Student: How does a binder cover exposed aromatic rings while also satisfying the charged side chains around them? That is the problem at this site on the bacterial mercuric resistance operon regulatory protein.

The target sequence is MSTLTIGQVARRVGIGIETIRFYERKGLIEEPPRRESGYRQYGEGDIERLVFIQHAKTLGFSLKEINELLSIRSRPDANSREIKEIASAKLADIDNKINLLKRMQQTLKKLVDQCPGDGPTCECPILEAMEMDDNGGVKMSD

The starting minibinder is GSEIREFFELLPPFPPEFVEKVRRIIEDSDDGDGGSPERLFDAFMAFADDNDDDDDLALDFIIAYEEMRND

Folding the sequences together gives this model.
Amino acid sequence: MSTLTIGQVARRVGIGIETIRFYERKGLIEEPPRRESGYRQYGEGDIERLVFIQHAKTLGFSLKEINELLSIRSRPDANSREIKEIASAKLADIDNKINLLKRMQQTLKKLVDQCPGDGPTCECPILEAMEMDDNGGVKMSD
Amino acid sequence: GSEIREFFELLPPFPPEFVEKVRRIIEDSDDGDGGSPERLFDAFMAFADDNDDDDDLALDFIIAYEEMRND
Repeated sequence: MSTLTIGQVARRVGIGIETIRFYERKGLIEEPPRRESGYRQYGEGDIERLVFIQHAKTLGFSLKEINELLSIRSRPDANSREIKEIASAKLADIDNKINLLKRMQQTLKKLVDQCPGDGPTCECPILEAMEMDDNGGVKMSD
Repeated sequence: GSEIREFFELLPPFPPEFVEKVRRIIEDSDDGDGGSPERLFDAFMAFADDNDDDDDLALDFIIAYEEMRND
């Protein structure tokens, strides 16, 4: 009974129609299953799959990684180790990004701490560091 | 039509080479059939069929396009 049009699916999931079509073309979702009557139907399984894709995208998984996760999930003989390996690799990628952001934060924090905030811009250590990119202003102080 | 051009002007967070590729593909498609939504979608898909790993950027373009057109 719960057959949905692509527009109803889009509203239900909170995504656009063209996004759903893109996922179909890329194989992240299949064309809706047909009943013996021949009708194409979007159903609750399509909603669950689209919601899964949206949540995985929020966690930073690429479409390729999401497709791998979906493939593993659909196999009843799949081992959760396969999921854990993909998620662990993503976690390592995230850890690397956090470390890069921490380095950026430390550099900017030093520059902000050095700037009194009450002088002319030509004396601003923040701008001075940006002008010294060739030598890397942080490089001099190692 | 002209909304496609406005869409490209509202895409500052994307790499310029990527924006120019998509613009060219869409404008070539639009001239052929008068700019139907199916032609616009096909142009995005043709760009996404490029042999680099732009699928995630293509998705971001599609989402931005839909938000601009609907909101």

Tutor: All structures and outcomes here are computed, not measured. The binder's third and fourth helices place hydrophobic side chains against target F22 and Y23, and acidic ones beside target R25, K26 and K57.

Student: What does E6A+E38S+M45F+A58V do in the first round?

Tutor: It gives a predicted gain and becomes the current lead. In helix 3, binder F45 keeps methionine's contacts with target F22 and R25 and adds R21. In helix 4, V58 touches target F22, as alanine did. Binder positions 6 and 38 make no lasting contact. Fuller packing may help, but no single edit can take the credit.

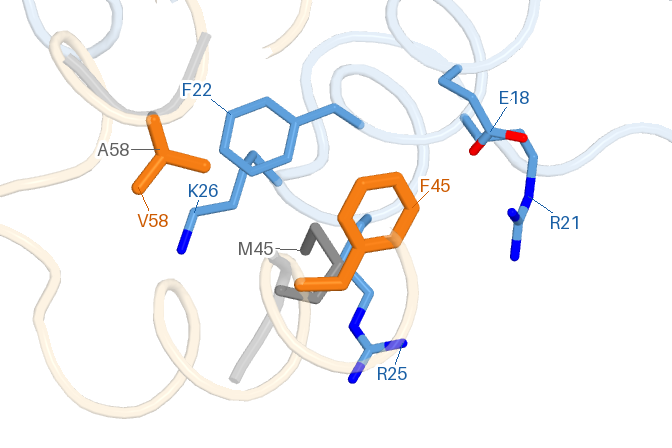
M45F+A58V is shown near target R21, F22 and R25, with old side chains gray, new ones orange and target residues blue. Only one of the repeated predictions is pictured each time, with dashes for its possible hydrogen bonds; some don't hold up in repeat predictions, and the text doesn't count them.

Student: What about F45N?

Tutor: That is a poorer predicted binder. Asparagine still touches target R25 but gives up R21 and F22. A small polar amide probably cannot cover the surface that the ring does.

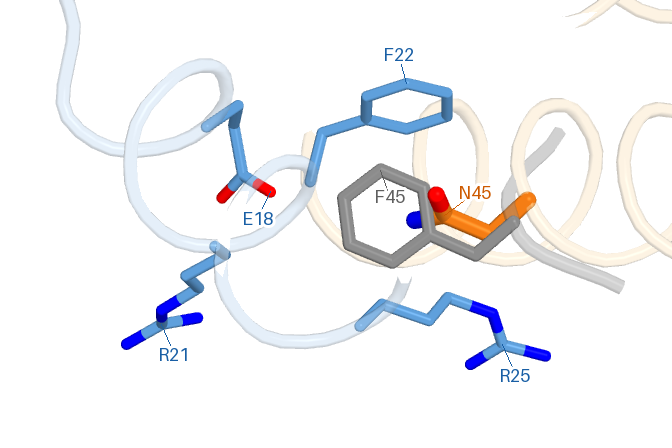
F45N is shown beside target R21, F22 and R25.

Student: And D49E+L59F?

Tutor: A large predicted loss. In the current lead, D49 pairs with target R25, while L59 in helix 4 nestles among target F22, Y23, K57 and L63. A ring might crowd that space, but the variant cannot be placed reliably, so its contacts are unknown.

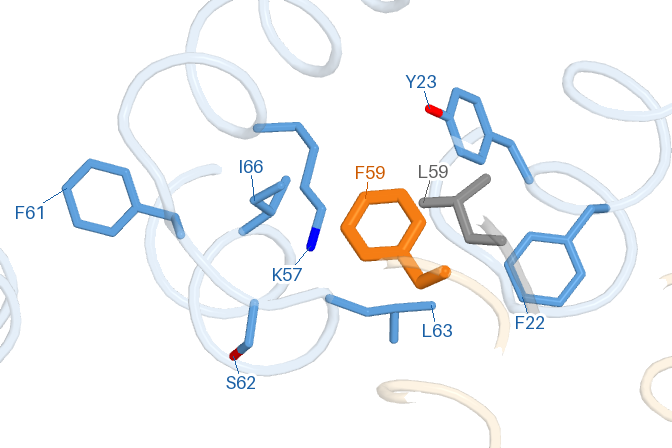
L59F is shown among target F22, Y23, K57 and L63.

Student: How does F45W+E66F fare?

Tutor: It is a far poorer predicted binder, with no dependable placement. Binder E66 normally hydrogen-bonds to the backbone of target I17, E18 and T19, and to the T19 side chain. A carboxylate suits the start of that target helix, and phenylalanine cannot make those bonds, though tryptophan may share the blame.

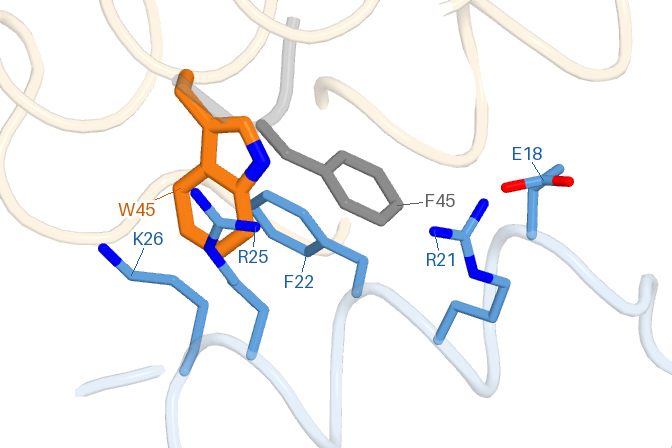
F45W is laid onto the earlier design's pose near target R21, F22 and R25.

Student: What happens with F41L+F45L+D55T+I63G?

Tutor: The predicted loss is large. These edits shrink the side chains resting on target E18, F22 and K57 and remove binder D55's charge beside target K26. With no trustworthy model of the complex, their effects cannot be separated.

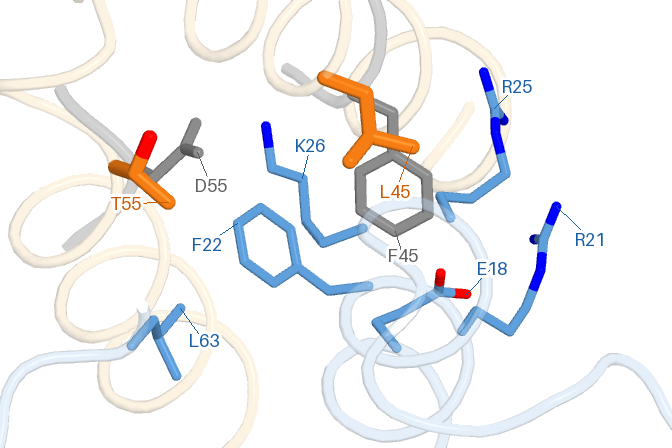
F45L+D55T is shown with target F22, R25, K26 and L63.

Student: And F41H+I63Y?

Tutor: This is a much poorer predicted binder. In the current lead, F41 lies against target E18 and I63 against target K57. Histidine is more polar and tyrosine bulkier than what each replaces. Either could disturb the fit, but the new arrangement is uncertain.

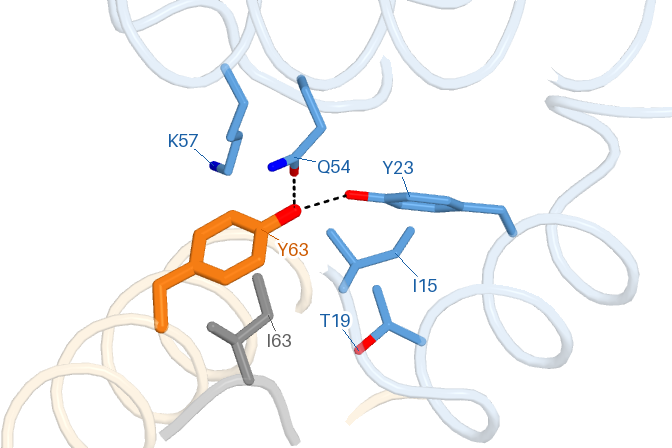
I63Y is shown near target T19, Y23 and K57.

Student: What comes of F41L+D49E+V58N+D60N?

Tutor: Another large predicted loss, without a reliable docking. Binder V58 turns polar beside target F22, and binder D60 loses the charge that pairs with target K57. Both seem unfavorable, although the side chains meeting target E18 and R25 change too.

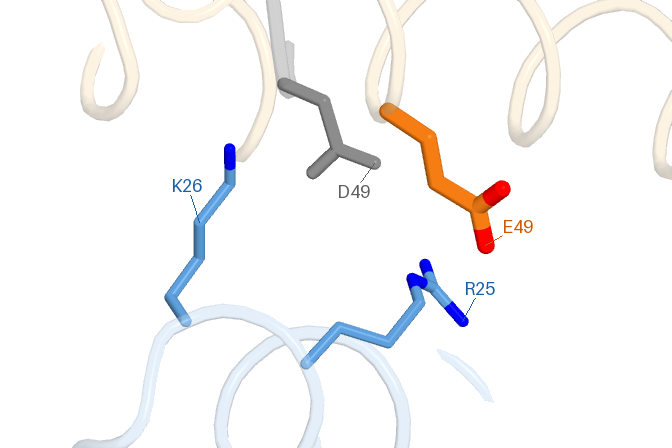
D49E is shown beside target R25 and K26.

Student: How about D56W+L59F?

Tutor: It makes a far poorer predicted binder, whose position is unresolved. Binder D56 ordinarily touches target S62 and hydrogen-bonds to the backbone of target L63, which tryptophan is unlikely to reproduce. L59F again accompanies a large loss, but is never tested alone.

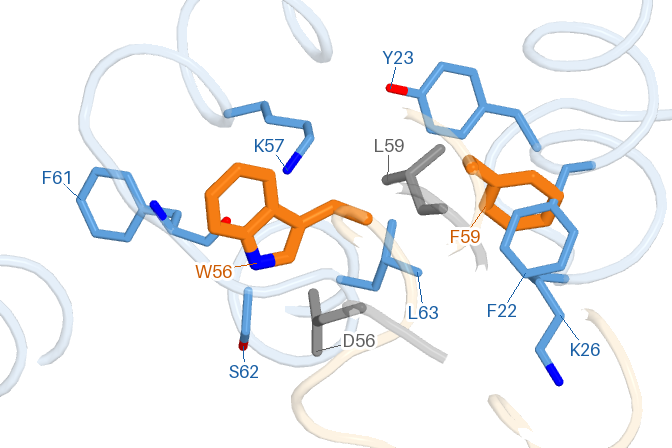
D56W+L59F is laid onto the earlier design's pose near target F22, Y23, S62 and L63.

Student: What does L59I do?

Tutor: Predicted binding is essentially unchanged, so the current lead keeps leucine. Isoleucine preserves the contacts with target F22, Y23, K57 and L63 and adds T19. A hydrophobic side chain of equal size seems acceptable, but the extra contact brings no evident benefit.

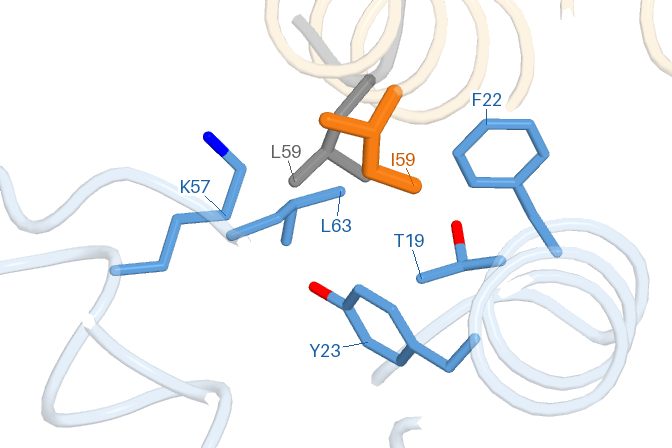
L59I is shown among target T19, F22, Y23, K57 and L63.

Student: And the round with P13Q+D52G?

Tutor: That yields a better predicted binder, and both edits carry forward. Binder position 13, in helix 1, has no steady target contact before or after. Glycine in helix 4 removes D52's salt bridge to target K26, while binder D55 gains contact with target F22. Perhaps glycine lets the backbone settle differently, but neither edit is isolated.

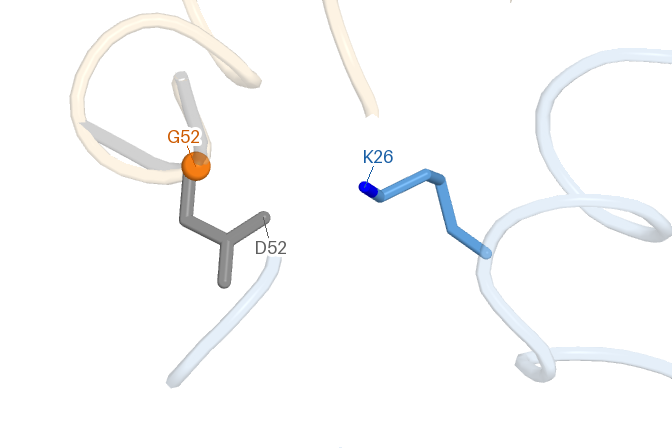
D52G is shown beside target K26.

Student: What about F45W+I62V?

Tutor: A predicted loss. Binder W45 touches and hydrogen-bonds to target E18 but leaves R21, and the shorter V62 no longer reaches target F22. Binder F41, D42 and A48 also lose their contacts with target E18, R21 and F22, respectively. The new hydrogen bond apparently fails to compensate.

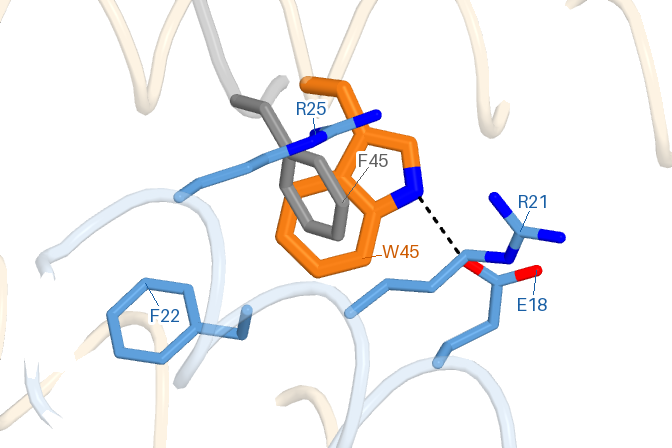
F45W is shown with target E18, R21, F22 and R25.

Student: How does F45H+D56S+L59V+I62R turn out?

Tutor: As a large predicted loss, with no credible placement. Binder F45, L59 and I62 all touch target F22, so making them smaller, more polar or charged plausibly spoils its hydrophobic cover. Serine may also miss D56's bond to the target backbone.

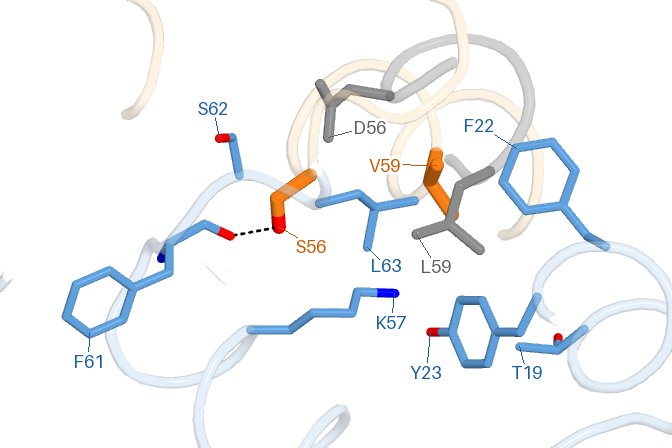
D56S+L59V is shown near target F22, Y23, S62 and L63.

Student: And I63N?

Tutor: It is a poorer predicted binder. The binder's isoleucine only grazes target T19 and K57, whereas asparagine hydrogen-bonds to T19. Meanwhile, target K57 switches its salt bridge from binder D60 to D56. That rearrangement, or the cost of stripping water from an amide, may outweigh the new bond.

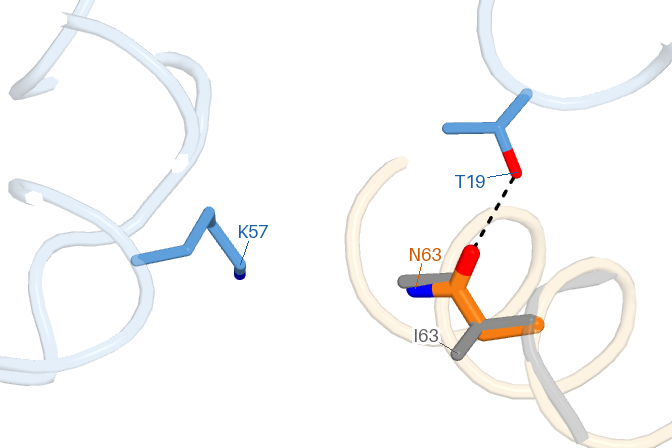
I63N is shown beside target T19 and K57.

Student: What follows from F45L+A46Q+D60W+E66N?

Tutor: A large predicted loss. The binder gives up its ring against target F22, its acid beside target K57 and its carboxylate at the target helix's start. It also enlarges A46, which just brushes target R25. The resulting complex is too uncertain to show which matters most.

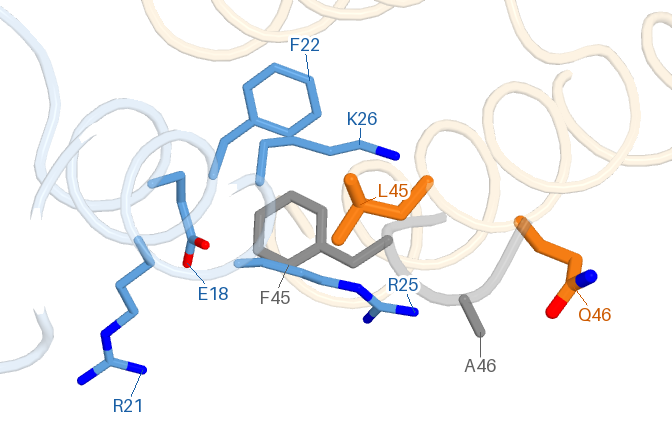
F45L+A46Q is shown near target R21, F22 and R25.

Student: What does E66R do alone?

Tutor: It produces a much poorer predicted binder. Arginine hydrogen-bonds to the backbone of target G14 and touches I15 and G16, but the bonds to target I17, E18 and T19 vanish. Exposed backbone NH groups at a helix's start need an acceptor, which likely explains why arginine, a donor, cannot replace glutamate.

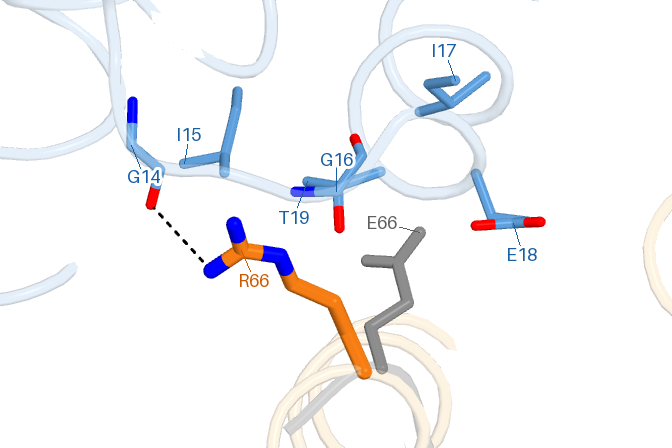
E66R is shown with target residues G14 through T19.

Student: And D55Q?

Tutor: A predicted gain, making this the current lead. In helix 4, glutamine swaps aspartate's salt bridge to target K26 for a hydrogen bond, and touches target L63 instead of F22. Target K26 also gains a salt bridge with binder D49 while losing its bond to binder A48's backbone. The longer, neutral side chain may let these partners arrange themselves better.

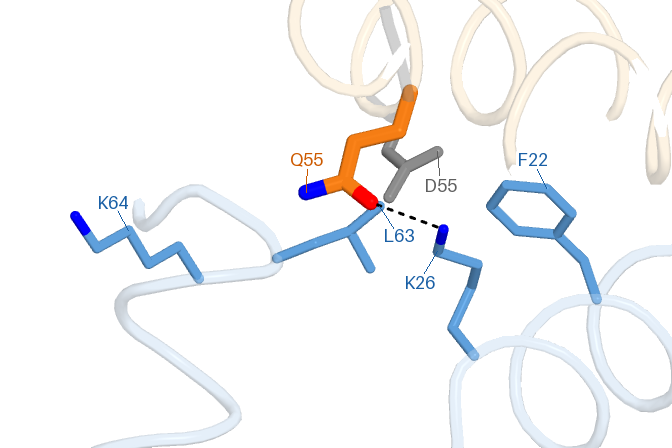
D55Q is shown near target F22, K26 and L63.

Student: How about F41V+D42G+F45I+L59M?

Tutor: That is a far poorer predicted binder, with no settled position. Helix 3 loses the rings against target E18 and F22 and its salt bridge to target R21, while flexible methionine replaces leucine beside target Y23. Glycine could also weaken the helix.

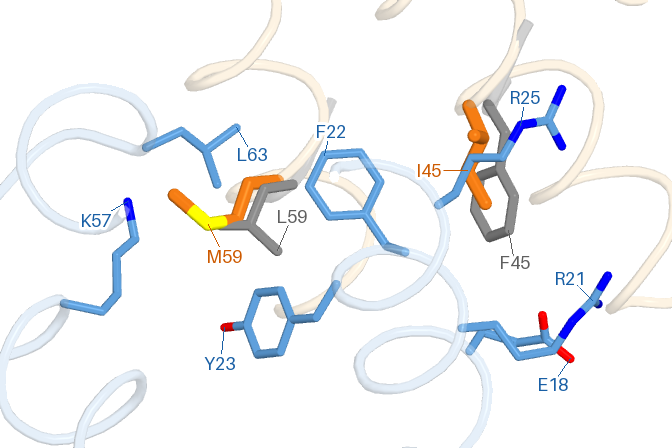
F45I+L59M is shown with target R21, F22, Y23 and K57.

Student: What happens with P15M?

Tutor: The predicted loss is large, and the variant cannot be docked reliably. Binder P15 sits in a loop without lasting target contact, so contacts do not explain this. Proline's rigidity might support the fold.

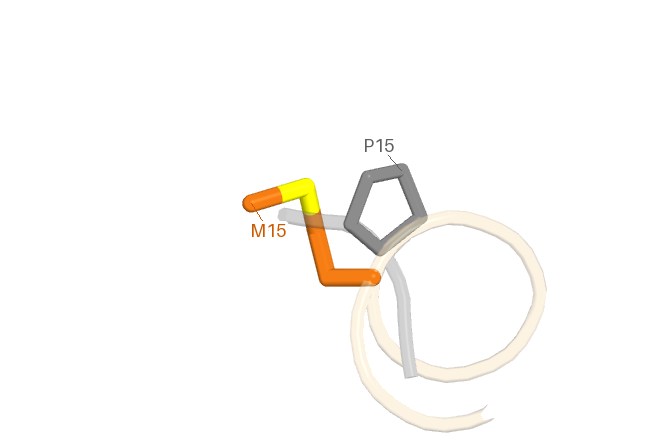
P15M is laid onto the earlier design's pose, with no target residue close enough to draw.

Student: Which design is best overall, and what does this target want?

Tutor: The best carries E6A+P13Q+E38S+M45F+D52G+D55Q+A58V and is a far better predicted binder than the start.

Its sequence is GSEIRAFFELLPQFPPEFVEKVRRIIEDSDDGDGGSPSRLFDAFFAFADDNGDDQDLVLDFIIAYEEMRND

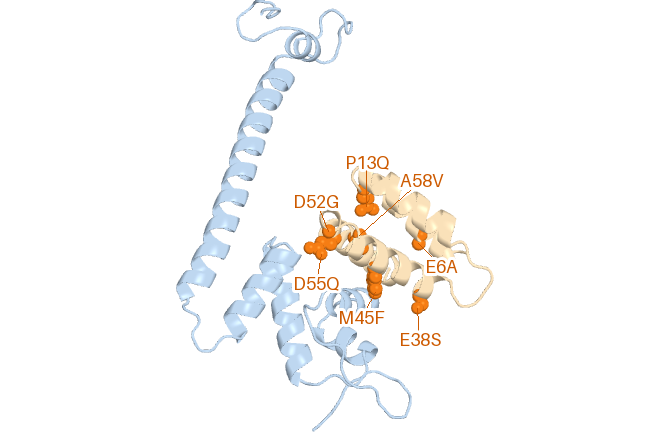
The whole final complex shows the target pale blue, the binder pale orange and side chains that differ from the start as orange spheres.

Tutor: The predictions favor a hydrophobic cluster around target F22: phenylalanine at binder position 45, leucine or isoleucine at 59, and support from A48, V58 and I62. At its edges, binder F41 and I63 rest on target E18 and K57.

Around that cluster, they favor binder E66 capping the target helix at I17 to T19, and neutral binder Q55 beside target K26. The best design also keeps binder D56 at the backbone of target L63, and binder D42, D49 and D60 facing target R21, R25, K26 and K57, though none of these aspartates is edited alone.

They disfavor asparagine at binder 45 or 63, reversing E66's charge, and reshaping several packing residues at once. Even away from the interface, they suggest keeping the binder's loop proline, P15.